# Mutations in an antibody Fv modelled against an archaeal ferredoxin-type protein

The target was a 4Fe-4S ferredoxin-type domain-containing protein from Archaea.

Target sequence: MSKYRIEIDLEKCIGAFSCADVYPELWEIGSDGKAHILLDGKVEEDGIEYIELNDKKIDVELAIQSQDVCPVQAIIVTKLK

Starting Fv, with heavy (HC) and light (LC) chains each numbered sequentially: VH: QVQLVQSGAEVKKPGSSVKVSCKASGGSFSFFPLSWVRQAPGQGLEWMGWILAVIGKTNYAQKFQGRVIITADESSNTAYMELNSLKSEDTAVYYCAKRSYGGEVTGGGGVGVIGLIWGQGTMVTVSS VL: DIVLTQTPLSLPVSLGDQASISCRSSQSLLNSNGNNYLHWYLQKPGQSPKLLIYKASNRASGVPDRFSGSGSGTDFTLKISRVEAEDLGVYFCSQDIKGPPYTFGAGTKLELK

A model of the two together, with the target as the first chain:
């Protein structure tokens, strides 16, 4: 069981939403017109929205795809430990 | 602004294949869904599938699964749709369409998705 | 899939008439951000669809102010205050609220009586 950090830089996000096209269970369109994490336990701090969770809670391949389709690289998926 | 220019009309026999190209200019489609949509004469629009070229991901409508292949060549900024085992009911105009956001179009509002940019269409006629 | 139902399917008019076209969605197209992800396209004979109205009520660049969109949630309307010859063609609604597959209404043909 591995833990991952998923984060989005809301200041960088331009609302392209290719991340939501790839992984609609992880990303929602927020009231600011930007992508937001669609999971309980997320934290927003200094314009960064993030969550840390284990690989049983998400599809890690889809999460990485959502990082890679962002035209402004606002999304980062990091393996912890 | 991004513009999509498609290859010319084709006449095909039943059982053959067709490959339609869609070249983007004025910007890249790679980070945005690019869909193929067809319209039979006198009929509505039918979504066939899409590609997200930057990661090579495709998704096809169930009706076309196994017959359609959508690809992209990022170096030429061109997407392709190949439809195999053609039947007379595949006679249609085939469109490529790119998802767009507000920063790509004049008056688009800067942030968020604002619908589709369409190619001019490619007529494919399947007849014996 | 989200089903879009347009009415009427055919709308015969005289030039100068007002026209009204309805699009009803099987699911709400209203996002929590306050936007409705419903768009209107005009397809003139022999041409590809062109965007008229995005997010239910916003006119695309270059679209005359005789076109207006309204509605929210599941019920949407496109209005043309005075139909001109260049407005003839097929009008489609479309939705993209949750990504692919995108769906389209069957179309409304605006044609001369």
């Amino acid at each position: 069981m591995s833990k991952y950090r998923i984060e989005i830089d809301l200041e960088k996000c331009i609302g392209a939403f290719s991340c939501a096209d790839v992984y609609p269970e992880l990303w929602e369109i927020g009231s600011d017109g930007k992508a937001h994490i669609l999971l309980d336990g997320k934290v927003e701090e200094d314009g960064i929205e993030y969550i840390e969770l284990n690989d049983k809670k998400i599809d890690v391949e889809l999460a990485i795809q959502s990082q890679d389709v962002c035209p402004v690289q606002a999304i980062i998926v990091t393996k912890l430990k | 602004q991004v513009q999509l220019v498609q290859s010319g009309a084709e006449v095909k026999k039943p059982g053959s294949s067709v490959k339609v190209s869609c070249k983007a200019s004025g910007g890249s489609f790679s980070f945005f869904p690019l869909s193929w949509v067809r319209q039979a004469p006198g009929q509505g629009l039918e979504w066939m599938g899409w590609i997200l070229a930057v990661i090579g991901k495709t998704n096809y409508a169930q009706k076309f699964q196994g017959r359609v292949i959508i690809t992209a060549d990022e170096s030429s900024n061109t997407a392709y749709m190949e439809l195999n085992s053609l039947k007379s009911e595949d006679t249609a105009v085939y469109y490529c369409a790119k998802r767009s956001y507000g920063g790509e179009v004049t008056g688009g509002g800067g942030v968020g998705v604002i619908g589709l940019i369409w190619g001019q269409g490619t007529m494919v006629t399947v007849s014996s | 899939d989200i089903v879009l139902t347009q009415t009427p399917l055919s709308l015969p008019v005289s030039l100068g008439d007002q026209a009204s076209i309805s699009c009803r969605s099987s699911q709400s197209l209203l996002n929590s951000n306050g936007n409705n992800y419903l768009h209107w396209y005009l397809q003139k004979p022999g041409q590809s669809p062109k965007l008229l109205i995005y997010k239910a009520s916003n006119r695309a660049s270059g679209v005359p102010d005789r076109f207006s969109g309204s509605g929210s949630g599941t019920d949407f309307t496109l209005k043309i205050s005075r139909v001109e010859a260049e407005d003839l063609g097929v009008y489609f609604c479309s939705q993209d609220i949750k990504g692919p597959p995108y769906t389209f209404g069957a179309g409304t043909k605006l044609e001369l009586k």

All structures and binding effects described here were predicted by computation, and none was measured.

## 1. HC I55V

The HC I55V mutant was predicted to bind far less tightly than the parent sequence, which at this stage was the starting Fv. HC Ile55, in CDR-H2, had rested against the helical target residues Gln65, Asp68 and Val69, whereas the mutant could not be placed reliably on the target. Valine keeps the branching of isoleucine but is one carbon shorter, so it may have failed to reach the helix. The mutation was discarded.

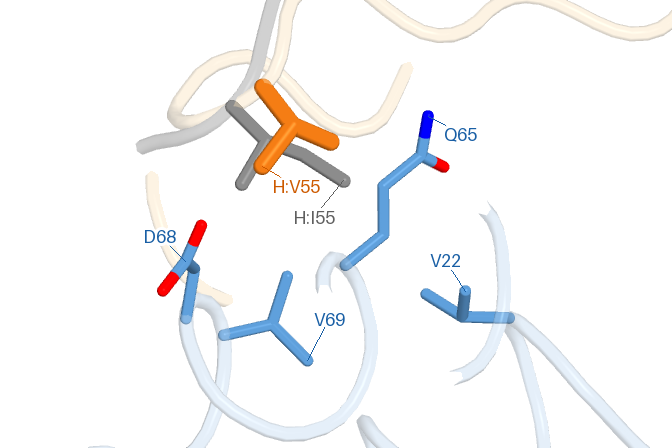
HC I55V near target Val22, Gln65, Asp68 and Val69, with the old side chain in gray, the new one in orange and target residues in blue. Dashes in these pictures mark polar contacts in a single prediction; the text follows the consensus of the predictions, so the two can differ.

## 2. HC R99G

Predicted affinity for HC R99G showed a steep decline, and the parent sequence was retained. HC Arg99, in CDR-H3, had formed a salt bridge with target Asp21. The mutant gave no dependable binding geometry. Glycine offers no countercharge to the carboxylate and may also have loosened the base of the loop.

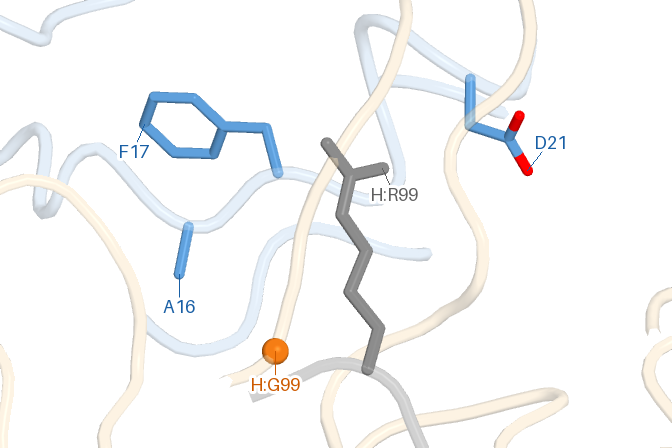
HC R99G with target Ala16, Phe17 and Asp21.

## 3. HC G112T

With HC G112T, computed affinity was greatly lowered relative to the parent sequence. HC Gly112, in CDR-H3, had only grazed target Ile14, Gly15, Phe17 and Gly33, and the position of the threonine mutant was uncertain. Glycine permits close approach and backbone angles that are difficult for a β-branched residue, and either property could have mattered here. Glycine was kept.

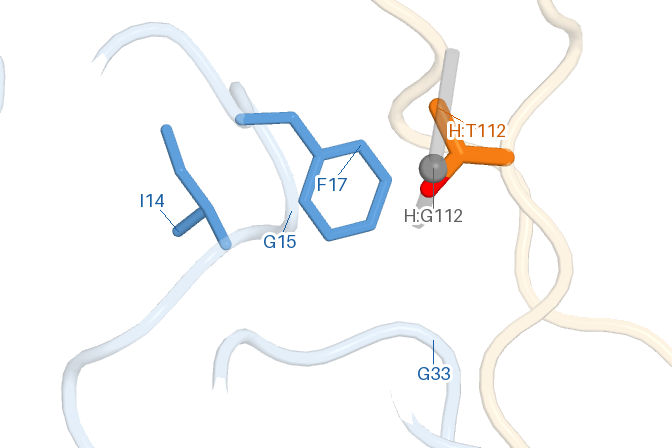
HC G112T with target Ile14, Gly15, Phe17 and Gly33.

## 4. HC G112E

The HC G112E mutant was expected to bind less tightly than the parent sequence and was set aside, although the loss was smaller than with threonine. The glancing contacts of glycine again gave way to an unreliable model of the complex. Glutamate is larger than threonine but unbranched at the β-carbon, suggesting that crowding near the backbone mattered more than overall size.

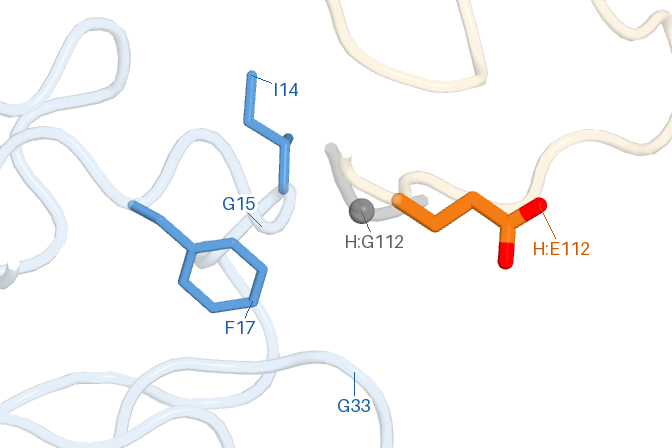
HC G112E with target Ile14, Gly15, Phe17 and Gly33.

## 5. HC R99S

Modelled affinity for HC R99S showed a large drop from the parent sequence, and the mutation was rejected. Serine is too short and lacks the charge to reproduce the salt bridge to target Asp21, and no trustworthy complex emerged. Since serine and glycine both fared badly, loss of the arginine side chain was a likelier cause than added loop flexibility alone.

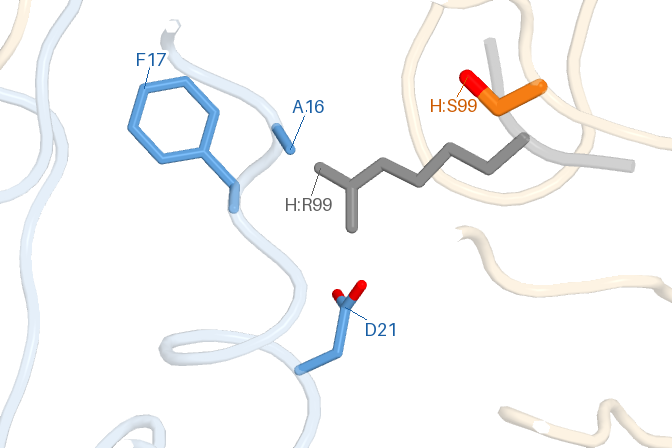
HC R99S, superimposed on the parent pose, with target Ala16, Phe17 and Asp21.

## 6. HC W50F and HC V54L

When HC W50F and HC V54L were combined in CDR-H2, predicted affinity was sharply lowered. In the parent sequence, HC Trp50 had brushed target Asp21 and HC Val54 had sat against target Val69. The double mutant had no well-defined placement. The smaller ring may have weakened support for neighbouring loops, or the longer leucine may have crowded target Val69, but these effects could not be separated. Neither mutation was kept.

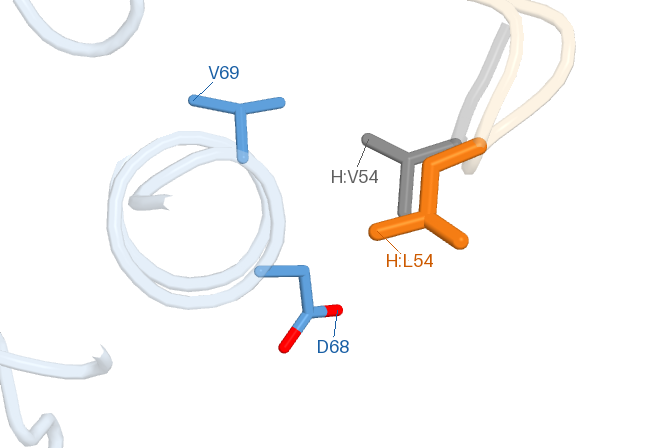
HC V54L, superimposed on the parent pose, with target Asp68 and Val69.

## 7. HC I55Y and LC N31F

The mutant carrying HC I55Y and LC N31F was predicted to bind much more weakly than the parent sequence and was dropped. HC Ile55 had fitted against target Gln65, Asp68 and Val69, while LC Asn31, in CDR-L1, had made marginal contact with target Ile29. With aromatic rings at both sites, the binding mode became uncertain. Excess bulk was a plausible cause, although it could not be assigned to either position.

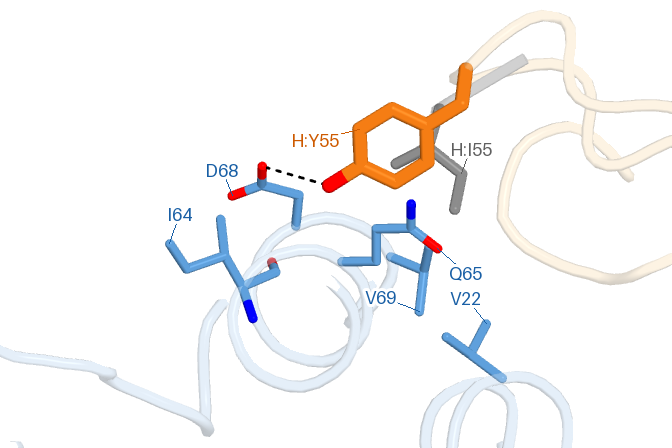
HC I55Y with target Val22, Ile64, Gln65, Asp68 and Val69.

## 8. HC W50Y and LC G99E

Computed affinity for HC W50Y with LC G99E showed a severe decline, leaving the parent sequence in place. HC Trp50 and LC Gly99, the latter in CDR-L3, had both lightly touched target Asp21, and the mutant's contacts could not be established. A glutamate near this aspartate might have repelled it or competed for HC Arg99. The loss of tryptophan could equally have contributed.

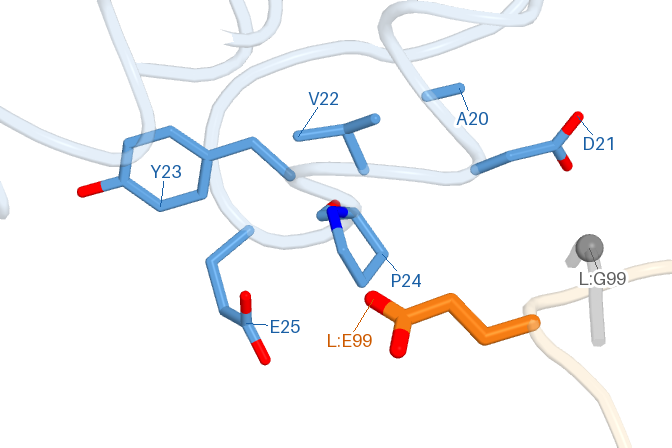
LC G99E, superimposed on the parent pose, with target residues Ala20 through Glu25.

## 9. HC F31H

With HC F31H, predicted affinity was raised relative to the parent sequence. HC Phe31, in CDR-H1, had lain against target Val69, Cys70 and Pro71 while its backbone hydrogen-bonded to target Ser18. Histidine preserved that bond and the packing with Val69 and Pro71, though not with Cys70, and added a hydrogen bond to the backbone of target Val69. The gain probably arose because imidazole combines a flat packing surface with nitrogens able to engage an exposed peptide group. This mutant became the parent sequence.

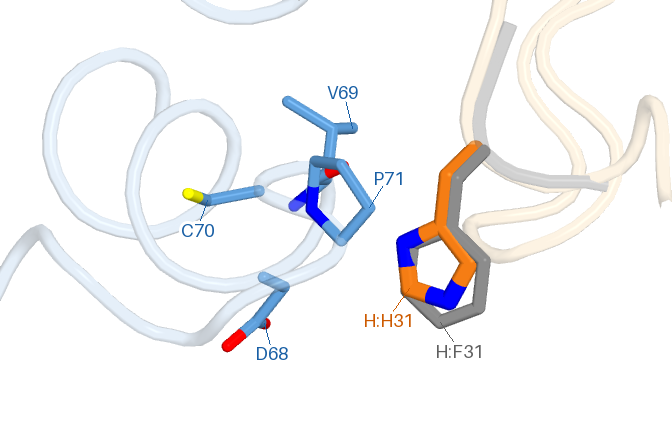
HC F31H with target Asp68, Val69, Cys70 and Pro71.

## 10. HC P33H

The HC P33H mutant was expected to bind far less tightly than the new parent sequence. HC Pro33, in CDR-H1, had nestled against target Asp21, and no reliable arrangement was found with histidine. Proline is compact and restrains the backbone, so its replacement may have both reshaped the loop and crowded the aspartate. Proline was retained.

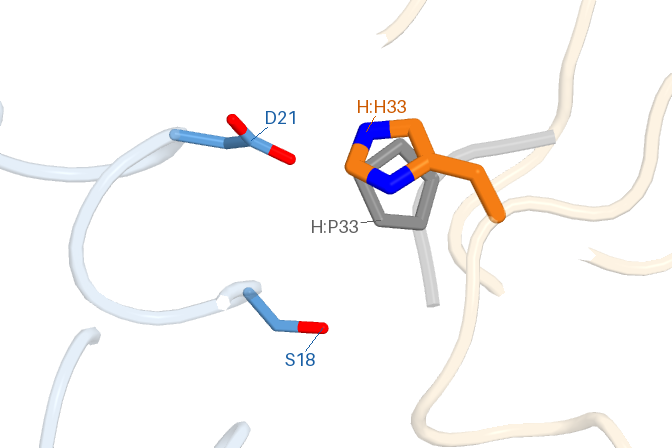
HC P33H with target Ser18 and Asp21.

## 11. HC K57Q and LC P100N

Predicted affinity for HC K57Q with LC P100N fell far below that of the parent sequence, and both mutations were discarded. HC Lys57, in CDR-H2, had hydrogen-bonded to target Gln65 in the starting model but only skimmed target Val22, Leu62 and Gln65 in the current parent. LC Pro100, in CDR-L3, had leaned on target Asp21. The mutant could not be positioned with confidence. Removing a positive charge may have reduced attraction to this acidic target, but the pairing left the cause unresolved.

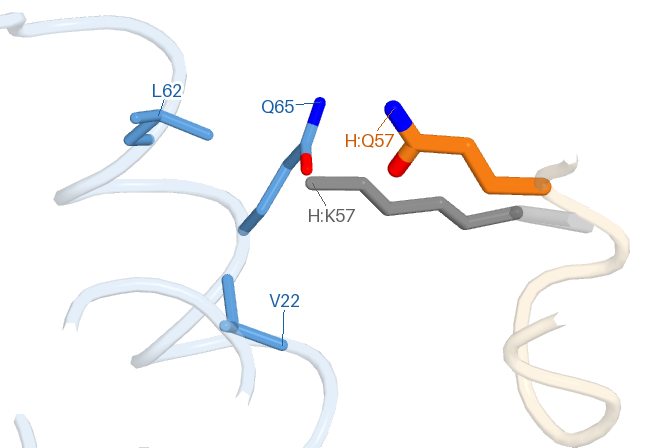
HC K57Q with target Val22, Leu62 and Gln65.

## 12. HC G112H

With HC G112H, modelled affinity was lowered, and the parent sequence stood. Glycine had lain at the edge of contact with target Gly15, Phe17 and Gly33, whereas histidine made no persistent contact with the target. Together with the threonine and glutamate results, this suggested that the loop approached the target best without a side chain here.

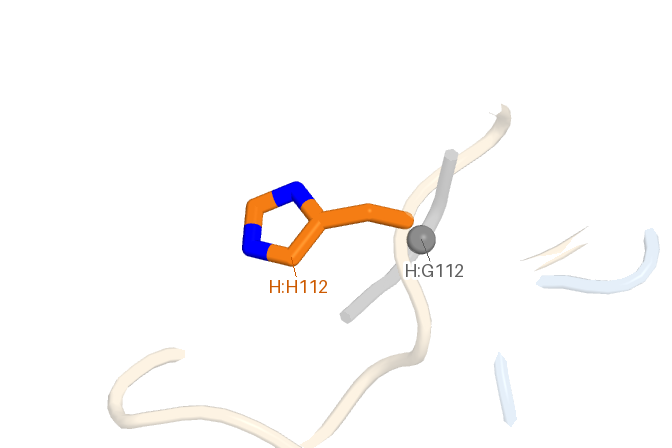
HC G112H, with the parent binder superimposed on the mutant pose and no target residue near enough to be drawn.

## 13. LC P100G

The LC P100G mutant was predicted to bind more tightly than the parent sequence. The packing of proline against target Asp21 was replaced by a hydrogen bond between the glycine backbone and the same residue. Proline has no amide hydrogen, so glycine plausibly supplied both a donor for the carboxylate and the freedom to orient it. Asparagine also has a backbone NH, but it is less flexible and had been tried only alongside HC K57Q. LC P100G joined HC F31H in the parent sequence.

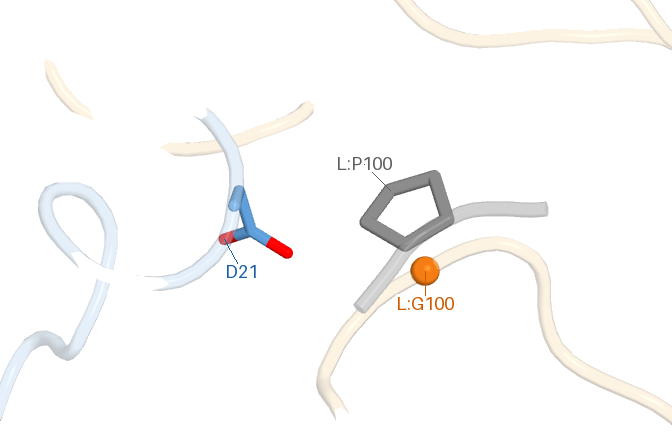
LC P100G with target Asp21.

## 14. LC N31I

Computed affinity for LC N31I showed no clear departure from the parent sequence. Isoleucine settled against target Ile29, which asparagine had scarcely reached, and the LC Gly99 backbone gained a hydrogen bond to target Asp21. However, HC Val111 lost its contact with target Lys34, and HC Val113 lost its main-chain hydrogen bond with target Gly15. The gains and losses appeared to cancel, and the mutation was not carried forward.

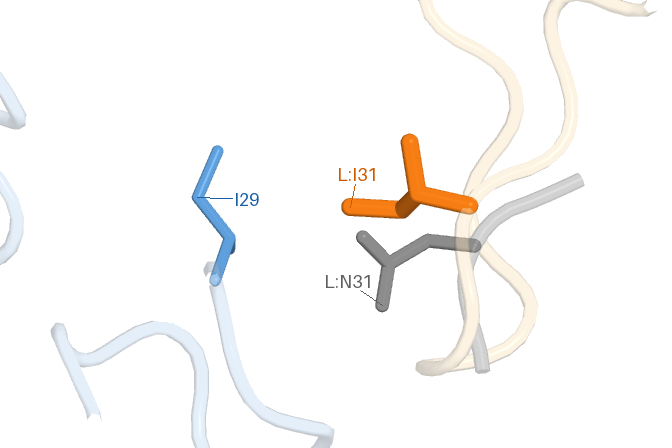
LC N31I with target Ile29.

## 15. HC V113Y and LC N33V

When HC V113Y and LC N33V were introduced together, predicted affinity was raised relative to the parent sequence, and both were kept. In CDR-H3, HC Tyr113 preserved the main-chain hydrogen bond with target Gly15 but lacked the packing of valine against target Phe17. In CDR-L1, LC Asn33 had contacted target Ile29 and Gly30 and hydrogen-bonded to their backbone, whereas LC Val33 lay against target Glu28 and Gly30.

Elsewhere, LC Asn35 gained a hydrogen bond to the backbone of target Ile29, LC Lys98 met target Pro24, and HC Val111 lost contact with target Gly33. The light chain may have settled more favorably along the target strand, but neither mutation could be credited alone.

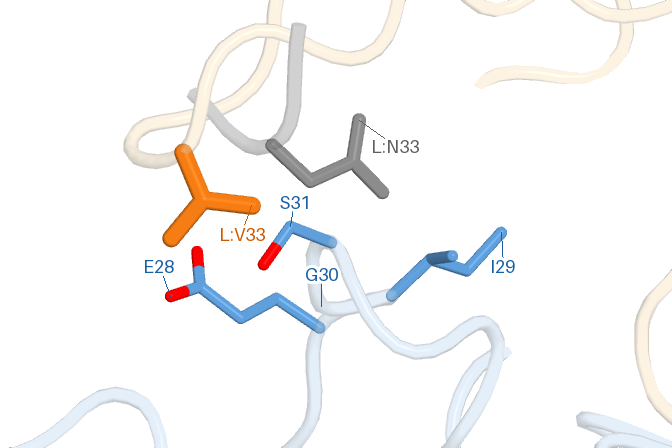
LC N33V with target Glu28, Ile29, Gly30 and Ser31.

## Final design and preferences of the target

The best design carried HC F31H, HC V113Y, LC N33V and LC P100G. It was predicted to bind far more tightly than the starting Fv, and its interface was modelled with confidence.

Final sequence: VH: QVQLVQSGAEVKKPGSSVKVSCKASGGSFSHFPLSWVRQAPGQGLEWMGWILAVIGKTNYAQKFQGRVIITADESSNTAYMELNSLKSEDTAVYYCAKRSYGGEVTGGGGVGYIGLIWGQGTMVTVSS VL: DIVLTQTPLSLPVSLGDQASISCRSSQSLLNSVGNNYLHWYLQKPGQSPKLLIYKASNRASGVPDRFSGSGSGTDFTLKISRVEAEDLGVYFCSQDIKGGPYTFGAGTKLELK

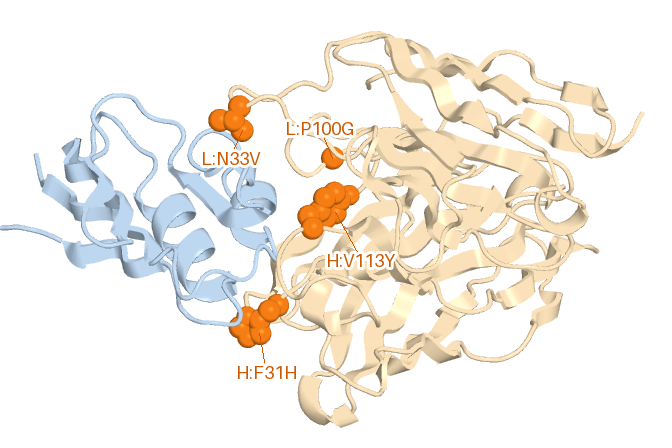
The final complex, with the target in pale blue, the binder in pale orange and side chains that differ from the start as orange spheres.

Around target Asp21, the predictions favored a long, positively charged partner, HC Arg99, flanked by compact HC Pro33 and aromatic HC Trp50. Glycine was preferred to proline at LC position 100, although its hydrogen bond to Asp21 was not evident in the final model. Around target Val69, they favored a hydrogen-bonding ring at HC His31 and closely fitted aliphatic side chains at HC Val54 and HC Ile55, with HC Lys57 reaching target Gln65.

Exposed target backbone supplied much of the remaining interface. HC Gly112 and HC Tyr113 formed main-chain hydrogen bonds with target Ile14 and Gly15, respectively. The polar LC Asn31 and LC Asn35 engaged the backbone of target Ile29, beside the small hydrophobic LC Val33, although isoleucine had been tolerated at LC position 31.

The predictions argued against replacing HC Arg99 with a small neutral residue, shortening HC Ile55, placing histidine at HC position 33 or adding a side chain at HC Gly112. Extra bulk at HC positions 54 and 55, smaller rings at HC position 50, loss of the HC Lys57 charge and an acidic residue near target Asp21 were also disfavored, but only on the evidence of double mutants.